Sequence variants of a minibinder against an S-layer homology domain-containing protein

The target is an S-layer homology domain-containing protein from Paenibacillaceae.

Target sequence: MENGASPFSDVKGAEWYASAIQTAYSYKLIDGLNDGTFRPTDSVTREQAIAILAKAMEITGLKAKLPAVEASESLRPFADADSVSKWAQPGMISCLQAGMISGRNGTQLAPKAFITRAEVAEIVQKLLQKSELI

Starting binder sequence: SLSNLIADDLVSLFEKIIEKQKLDDQKKANLKLLISQQKFIKAKNNGDPKAEKYFEEMKKLAKKYNFSKKMIIVSIIAWLIVVFN

Modelled complex:
Amino acid sequence: MENGASPFSDVKGAEWYASAIQTAYSYKLIDGLNDGTFRPTDSVTREQAIAILAKAMEITGLKAKLPAVEASESLRPFADADSVSKWAQPGMISCLQAGMISGRNGTQLAPKAFITRAEVAEIVQKLLQKSELI
Amino acid sequence: SLSNLIADDLVSLFEKIIEKQKLDDQKKANLKLLISQQKFIKAKNNGDPKAEKYFEEMKKLAKKYNFSKKMIIVSIIAWLIVVFN
Repeated sequence: MENGASPFSDVKGAEWYASAIQTAYSYKLIDGLNDGTFRPTDSVTREQAIAILAKAMEITGLKAKLPAVEASESLRPFADADSVSKWAQPGMISCLQAGMISGRNGTQLAPKAFITRAEVAEIVQKLLQKSELI
Repeated sequence: SLSNLIADDLVSLFEKIIEKQKLDDQKKANLKLLISQQKFIKAKNNGDPKAEKYFEEMKKLAKKYNFSKKMIIVSIIAWLIVVFN
């Protein structure tokens, strides 16, 4: 695990979480905001968490194992697909195709909702399984 | 807090996987690293001095095992999701 100074103005090097944020940045898992901040106290929305997960799949090579399925068809079943931010759509599609996420109640992506306890557990378990770490 | 509850959920999940699945030593170490990490996060959030104990457990695992790039990335994701909720 690499240590180094955080590139974000709101992440002080003395904060206990700063090393992990710097490491995540060095692996290109996170980019921060346009103003040079990370905002470590903000809650994470589903589409934000899914975007980070999609970058992790790309870096670990898991994305290369995805089936060749029409990308637009992955979003079509979901009534709220057009509420997914443009920047988040590729990651959402990748995660749906990989089986890393499913819709809430079978019909909603809920991209702006905060992630739930159950969703975190499912995501972490599936990431471990599909990466063959368990 | 929500972070504390999520950390508890993940620890319970990982302990169940270790108990119920036949994992080799490296895969068990992967989960033990995440268990210690989540306990460390919770202890830090609560100002609990046991955080030092959990950090030392992580260091012992890192001395004994080589954790792959994939495993390091998963640990970062688990950390990010939990700390920032």

All structures and the effect of every change are inferred from computational predictions, not measured.

Variant 1. The starting binder, which is the first baseline, receives L5→E and W79→I. L5, in helix 1, lies against target R117, and W79, in helix 4, covers target W16, Y17, A20 and I21. Predicted binding is essentially unchanged, and neither change is kept. E5 forms a salt bridge with R117, while I79 reaches only A20, so an electrostatic gain may offset lost packing.

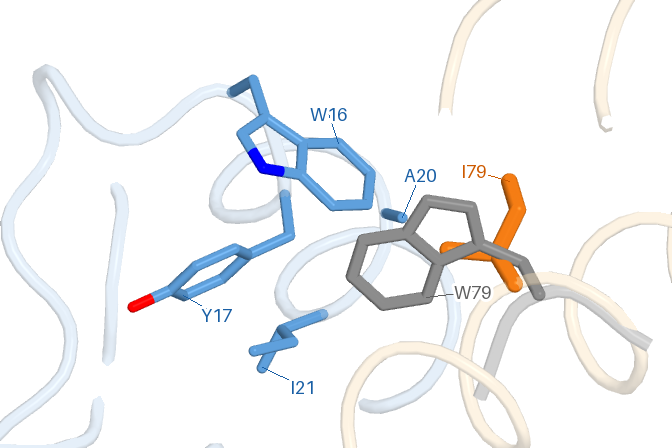
W79→I beside target W16, Y17, A20 and I21, with the old side chain in gray, the new one in orange and target residues in blue. The close-ups each come from a single predicted structure, whose polar contacts are dashed; the text goes by what most predictions agree on, which may be fewer bonds.

Variant 2. L13→W replaces a helix 1 contact with target Q125, and I76→V shortens a helix 4 residue resting on target A24, Y27 and L29. The pair is predicted to be harmless but brings no gain, so the baseline stands. W13 meets target A121 instead, and V76 exchanges Y27 for target T23, suggesting that both positions tolerate some rearrangement.

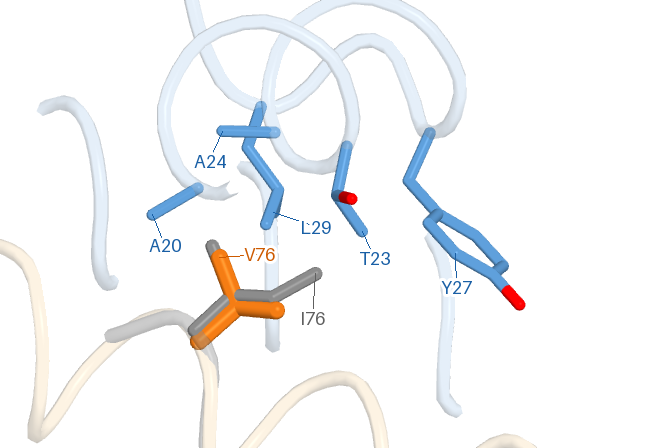
I76→V among target T23, A24, Y27 and L29.

Variant 3. L31→I alters a helix 2 contact with target I134, and W79→F puts a smaller ring beside target W16, Y17, A20 and I21. Predicted affinity increases greatly, and this variant becomes the baseline. I31 still touches I134, and F79 retains W16, Y17 and A20. Phenylalanine may fit this aromatic patch more comfortably than tryptophan, although the two changes are not tested separately.

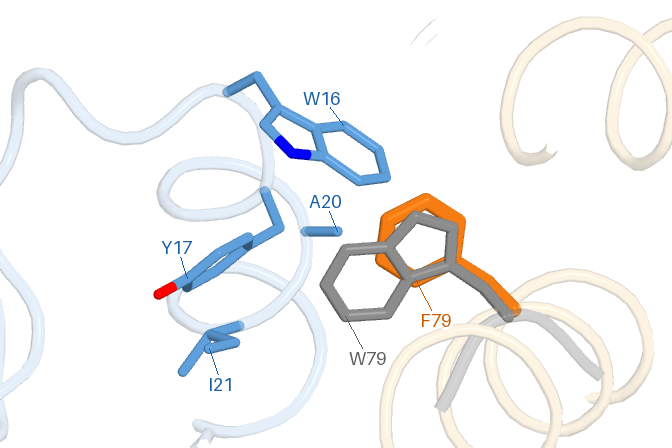
W79→F beside target W16, Y17, A20 and I21.

Variant 4. F79→Y and F84→Y each add a hydroxyl group. F79 contacts target W16, Y17 and A20, while F84, in the binder's tail, contacts target Y17, I21, F38 and P40 and shares a backbone hydrogen bond with target V44. Predicted binding is sharply reduced. Y79 hydrogen-bonds to the W16 backbone, but Y84 loses Y17, I21 and the bond to V44. These largely nonpolar sites may accommodate hydroxyls poorly.

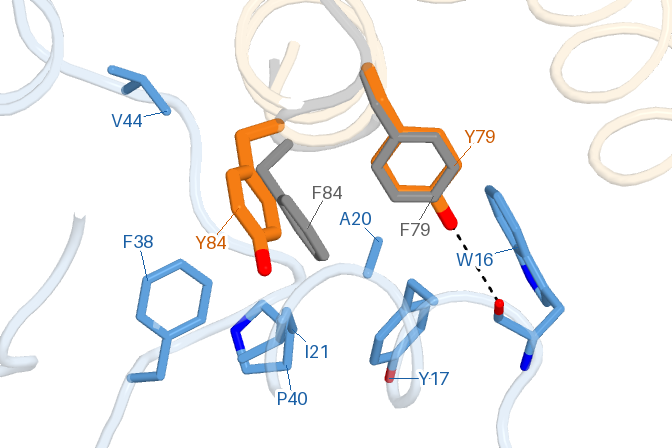
F79→Y and F84→Y with target W16, Y17, I21, F38, P40 and V44.

Variant 5. I31→W and V74→W enlarge residues that touch target I134 and target L127, L128 and L133, respectively. The combination is predicted to be very harmful. The binder can no longer be placed reliably, so its new contacts are unknown. One possibility is that tryptophan overfills the space valine occupies among the leucines.

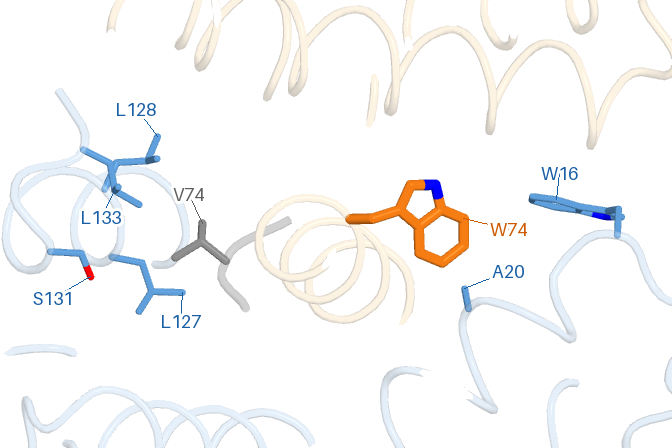
V74→W superimposed on the baseline pose, near target L127, L128 and L133.

Variant 6. D9→W replaces the salt-bridge partner of target R117, and F79→W restores the starting residue against target W16, Y17 and A20. Predicted affinity decreases steeply, and the modelled arrangement is uncertain. Removal of the charge pair and the return of the larger ring could both contribute.

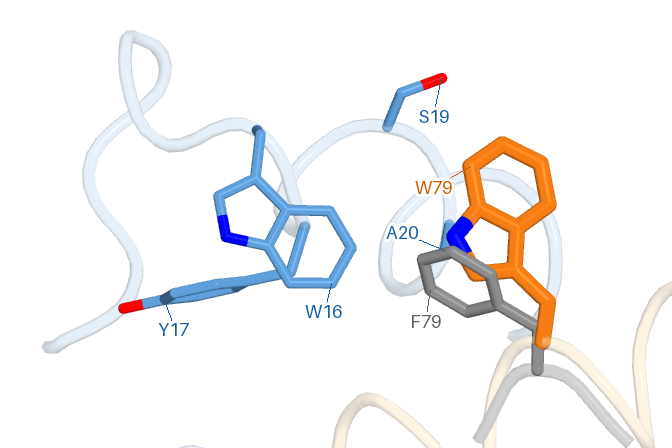
F79→W near target W16, Y17 and A20.

Variant 7. I31→M and M71→K alter the binder's contacts with target I134 and L133, respectively, at the end of the target chain. Predicted binding is greatly reduced, with no dependable model of the complex. A lysine charge may be unwelcome beside these aliphatic residues, though the flexible methionine could also matter.

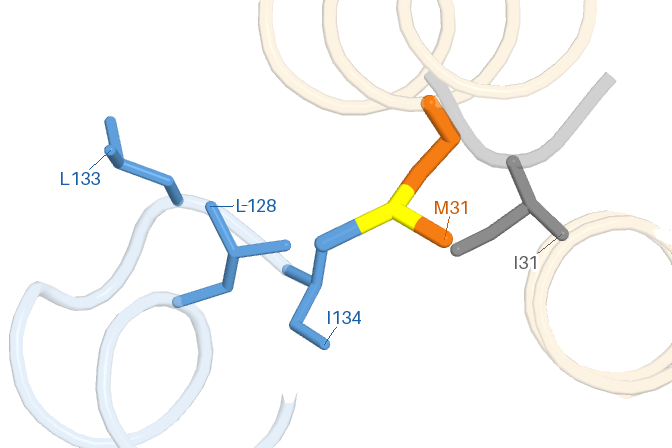
I31→M near target L128, L133 and I134.

Variant 8. I31→L returns the starting residue to its place against target I134, and I81→L reshapes a helix 4 contact with target V120. Predicted binding is improved, and both changes enter the baseline. L31 keeps I134, while L81 reaches target A49 as well as V120, perhaps because leucine branches farther from the backbone. Isoleucine at position 31 is evidently not required for a favorable prediction.

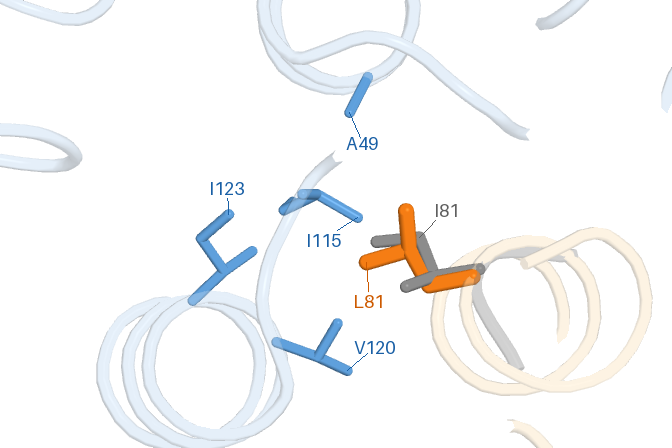
I81→L among target A49, I115, V120 and I123.

Variant 9. K27→F replaces a helix 2 lysine lying along target L133 and I134, and N85→I replaces the binder's last residue, which only grazes target S43, I115 and V120. Together they are predicted to be strongly harmful. The binder's placement is too uncertain to show why the added hydrophobic surface is unfavorable.

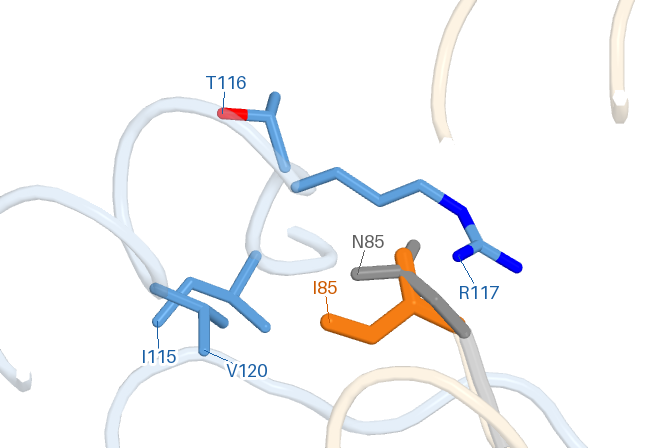
N85→I near target I115, T116, R117 and V120.

Variant 10. K44→W changes a helix 2 contact with target W16, and N85→V changes the terminal residue loosely adjoining target S43, I115 and V120. Predicted affinity decreases. W44 lies on target A14 and Y17, V85 remains peripheral, and the binder shifts. Helix 2 gains contacts while helix 4 loses some with target W16, Y27 and L29, suggesting that the shift unsettles the central helix.

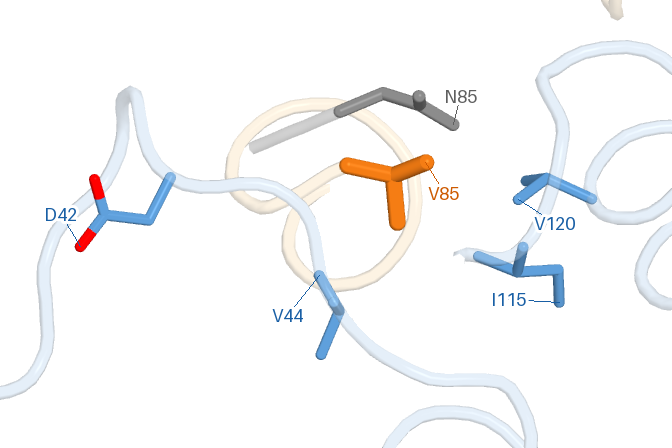
N85→V near target D42, V44, I115 and V120.

Variant 11. F79→I and F84→M remove the rings that meet target W16, Y17 and A20 and target Y17, I21, F38 and P40, respectively. Predicted binding is reduced. I79 retains only A20. M84 keeps F38 and the backbone bond to target V44, but trades its other partners for packing against target V44 and I52. Thinner coverage of W16 and Y17 is a plausible cause.

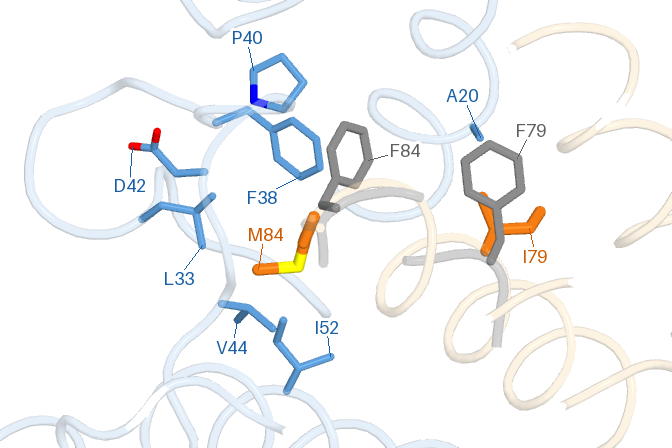
F79→I and F84→M with target A20, F38, P40, V44 and I52.

Variant 12. F40→Y modifies a helix 2 ring against target W16, and K70→W replaces a helix 4 lysine against target T60 and L133. The pair is predicted to be harmful. Y40 keeps W16, and W70 spreads over target A56, T60, L127 and S131, while binder I77 loses A56. The tryptophan may compete with existing packing, but a cost from the new hydroxyl cannot be excluded.

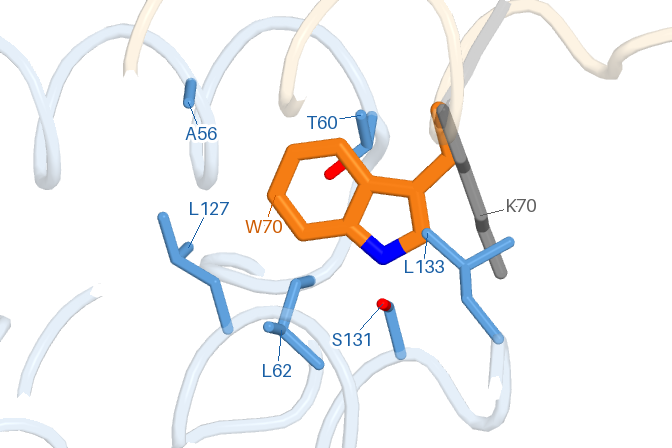
K70→W among target A56, T60, L127, S131 and L133.

Variant 13. F14→Y alters a helix 1 contact with target V124 and L128, and V74→E alters the adjoining contact with target L127, L128 and L133. A large decrease in predicted affinity follows, and no trustworthy pose emerges. Burying a carboxylate among leucines is probably costly, and the tyrosine hydroxyl may add to the penalty.

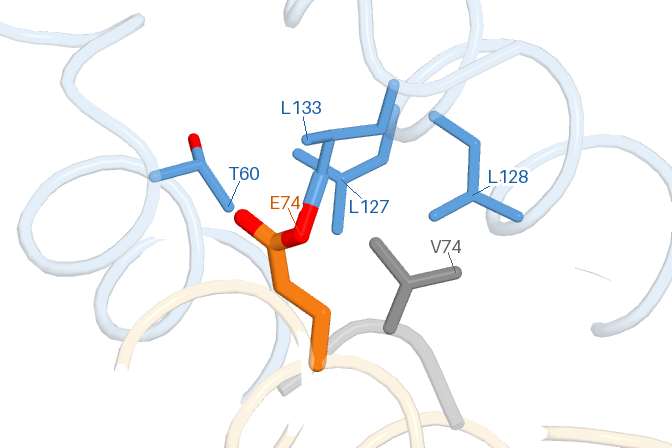
V74→E near target T60, L127, L128 and L133.

Variant 14. K44→V and N45→F make neighboring helix 2 residues hydrophobic. K44 rests on target W16, which N45 only brushes. Predicted binding is much reduced, and the complex is too poorly defined for contacts to explain it. Valine's shorter reach and weaker preference for helices are possible factors.

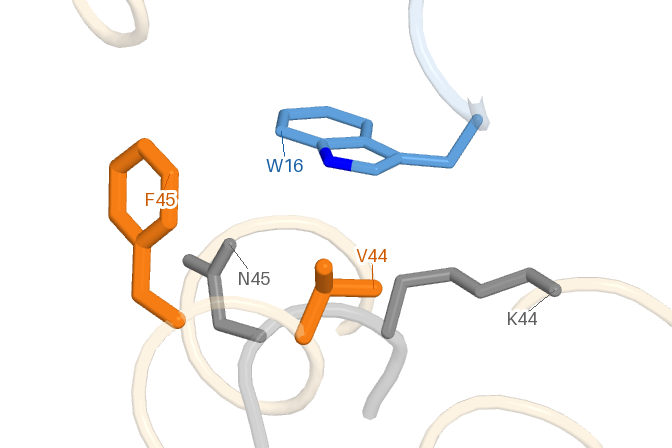
K44→V and N45→F beside target W16.

Variant 15. L10→D replaces a helix 1 contact with target A121 and V124, and I77→R replaces a helix 4 contact with target A56 and L127. These changes are predicted to be severely harmful, leaving the binder without a reliable position. Both would bring a charge against nonpolar surface, where the cost of shedding water is unlikely to be repaid.

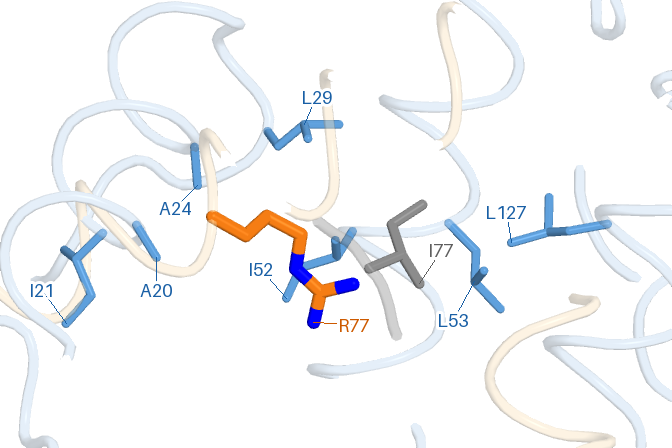
I77→R superimposed on the baseline pose, near target A24, L29, I52 and L127.

Variant 16. I76→L and I77→V adjust the middle of helix 4, where I76 touches target A24, Y27 and L29 and I77 touches target A56 and L127. Predicted affinity increases, and the baseline takes both changes. L76 now meets target T23 and Y27, and V77 meets target L29, I52 and L127. Binder A78, L80 and L81 gain contacts with target V124, L29 and I123, respectively, suggesting that the helix as a whole seats more closely.

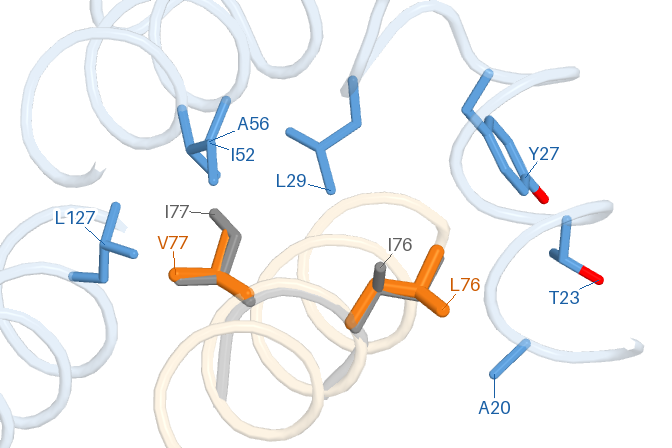
I76→L and I77→V among target T23, Y27, L29, I52, A56 and L127.

Variant 17. L2→R replaces a helix 1 contact with target R117, and F84→L removes the ring against target Y17, I21, F38 and P40. Predicted binding is about the same, and the baseline is retained. R2 hydrogen-bonds to the backbone of target I115, while L84 contacts target F38 and V44. Leucine may suffice here, or the new bond may compensate for its smaller surface.

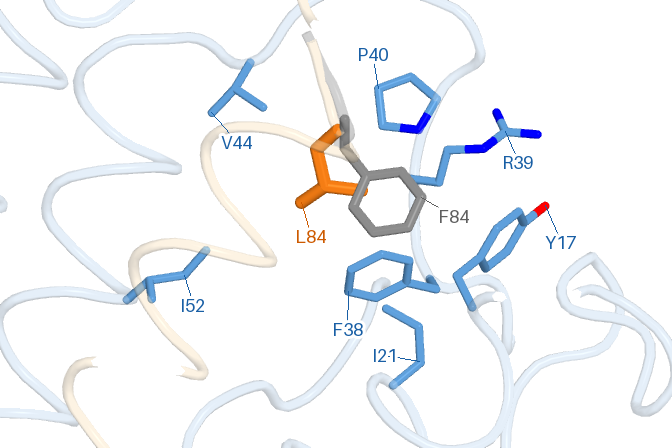
F84→L among target Y17, I21, F38, P40 and V44.

Variant 18. L13→I alters the contact with target Q125, and I73→F enlarges a helix 4 residue set among target Y27, A56, I59 and T60. The result is a decrease in predicted affinity. I13 scarcely reaches the target, F73 loses A56, and binder K69 and I72 both lose Y27. The ring may be too bulky for this site, although looser packing at position 13 could share responsibility.

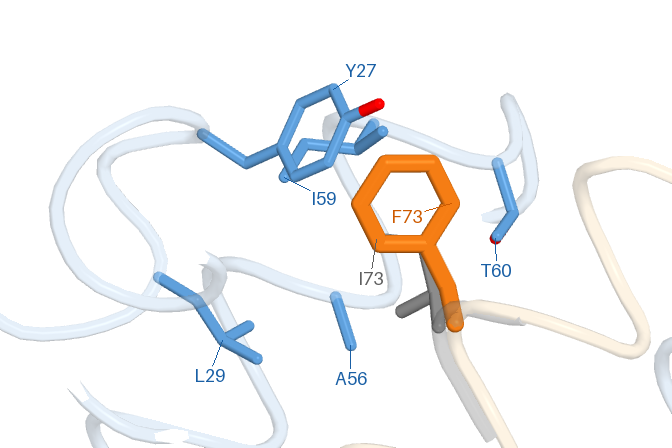
I73→F among target Y27, L29, A56, I59 and T60.

Variant 19. K69→L and A78→K change helix 4 residues that touch target Y27 and V124, respectively. Predicted binding is greatly reduced, and the modelled orientation is unreliable. A long, charged side chain probably fits poorly where alanine approaches V124, but its effect is not separated from that of K69→L.

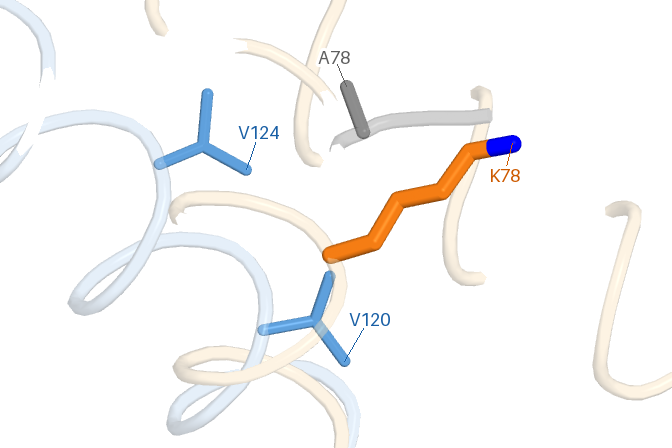
A78→K superimposed on the baseline pose, near target V120 and V124.

The best design overall is variant 16, whose predicted binding is greatly improved over the start and whose interface is modelled with confidence. It carries I76→L, I77→V, W79→F and I81→L.

Final binder sequence: SLSNLIADDLVSLFEKIIEKQKLDDQKKANLKLLISQQKFIKAKNNGDPKAEKYFEEMKKLAKKYNFSKKMIIVSLVAFLLVVFN

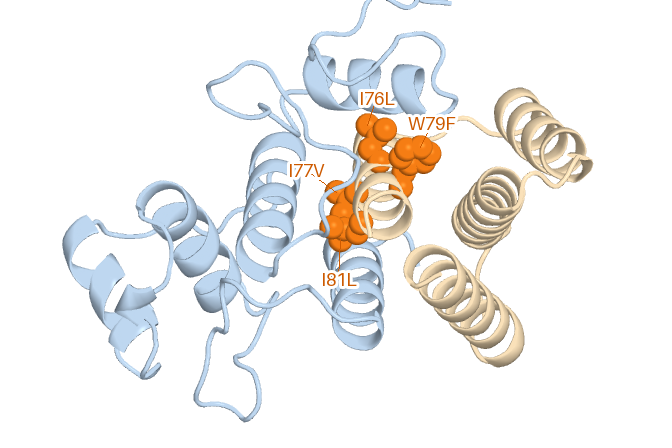
The final complex, with the target in pale blue, the binder in pale orange and the side chains that differ from the start as orange spheres.

The predictions favor a binder whose helix 4 presents closely fitted nonpolar side chains of modest size. Binder I73, V74, L76, V77, A78, L80 and L81 form this core, covering a target surface that includes Y27, L29, I52, A56, V120, V124 and L127. Phenylalanine is the preferred residue at binder position 79, against target W16 and Y17. Position 84 suits a hydrophobic residue near target F38, with phenylalanine retained and leucine tolerated alongside L2→R.

Around this core, the favored design keeps binder D9 paired with target R117, binder L10 and F14 against target V124, binder K27 and L31 against target I134, and binder F40, I41 and K44 around target W16. The predictions disfavor variants that put charges at binder positions 10, 71, 74, 77 or 78, large rings at 70, 73 or 74, or tyrosines at both 79 and 84, as well as those that make positions 27, 44, 45 or 85 hydrophobic. Because the changes come in pairs, these assignments to single positions remain inferences. Overall, predicted affinity benefits from refining the shape of existing hydrophobic contacts more than from adding bulk.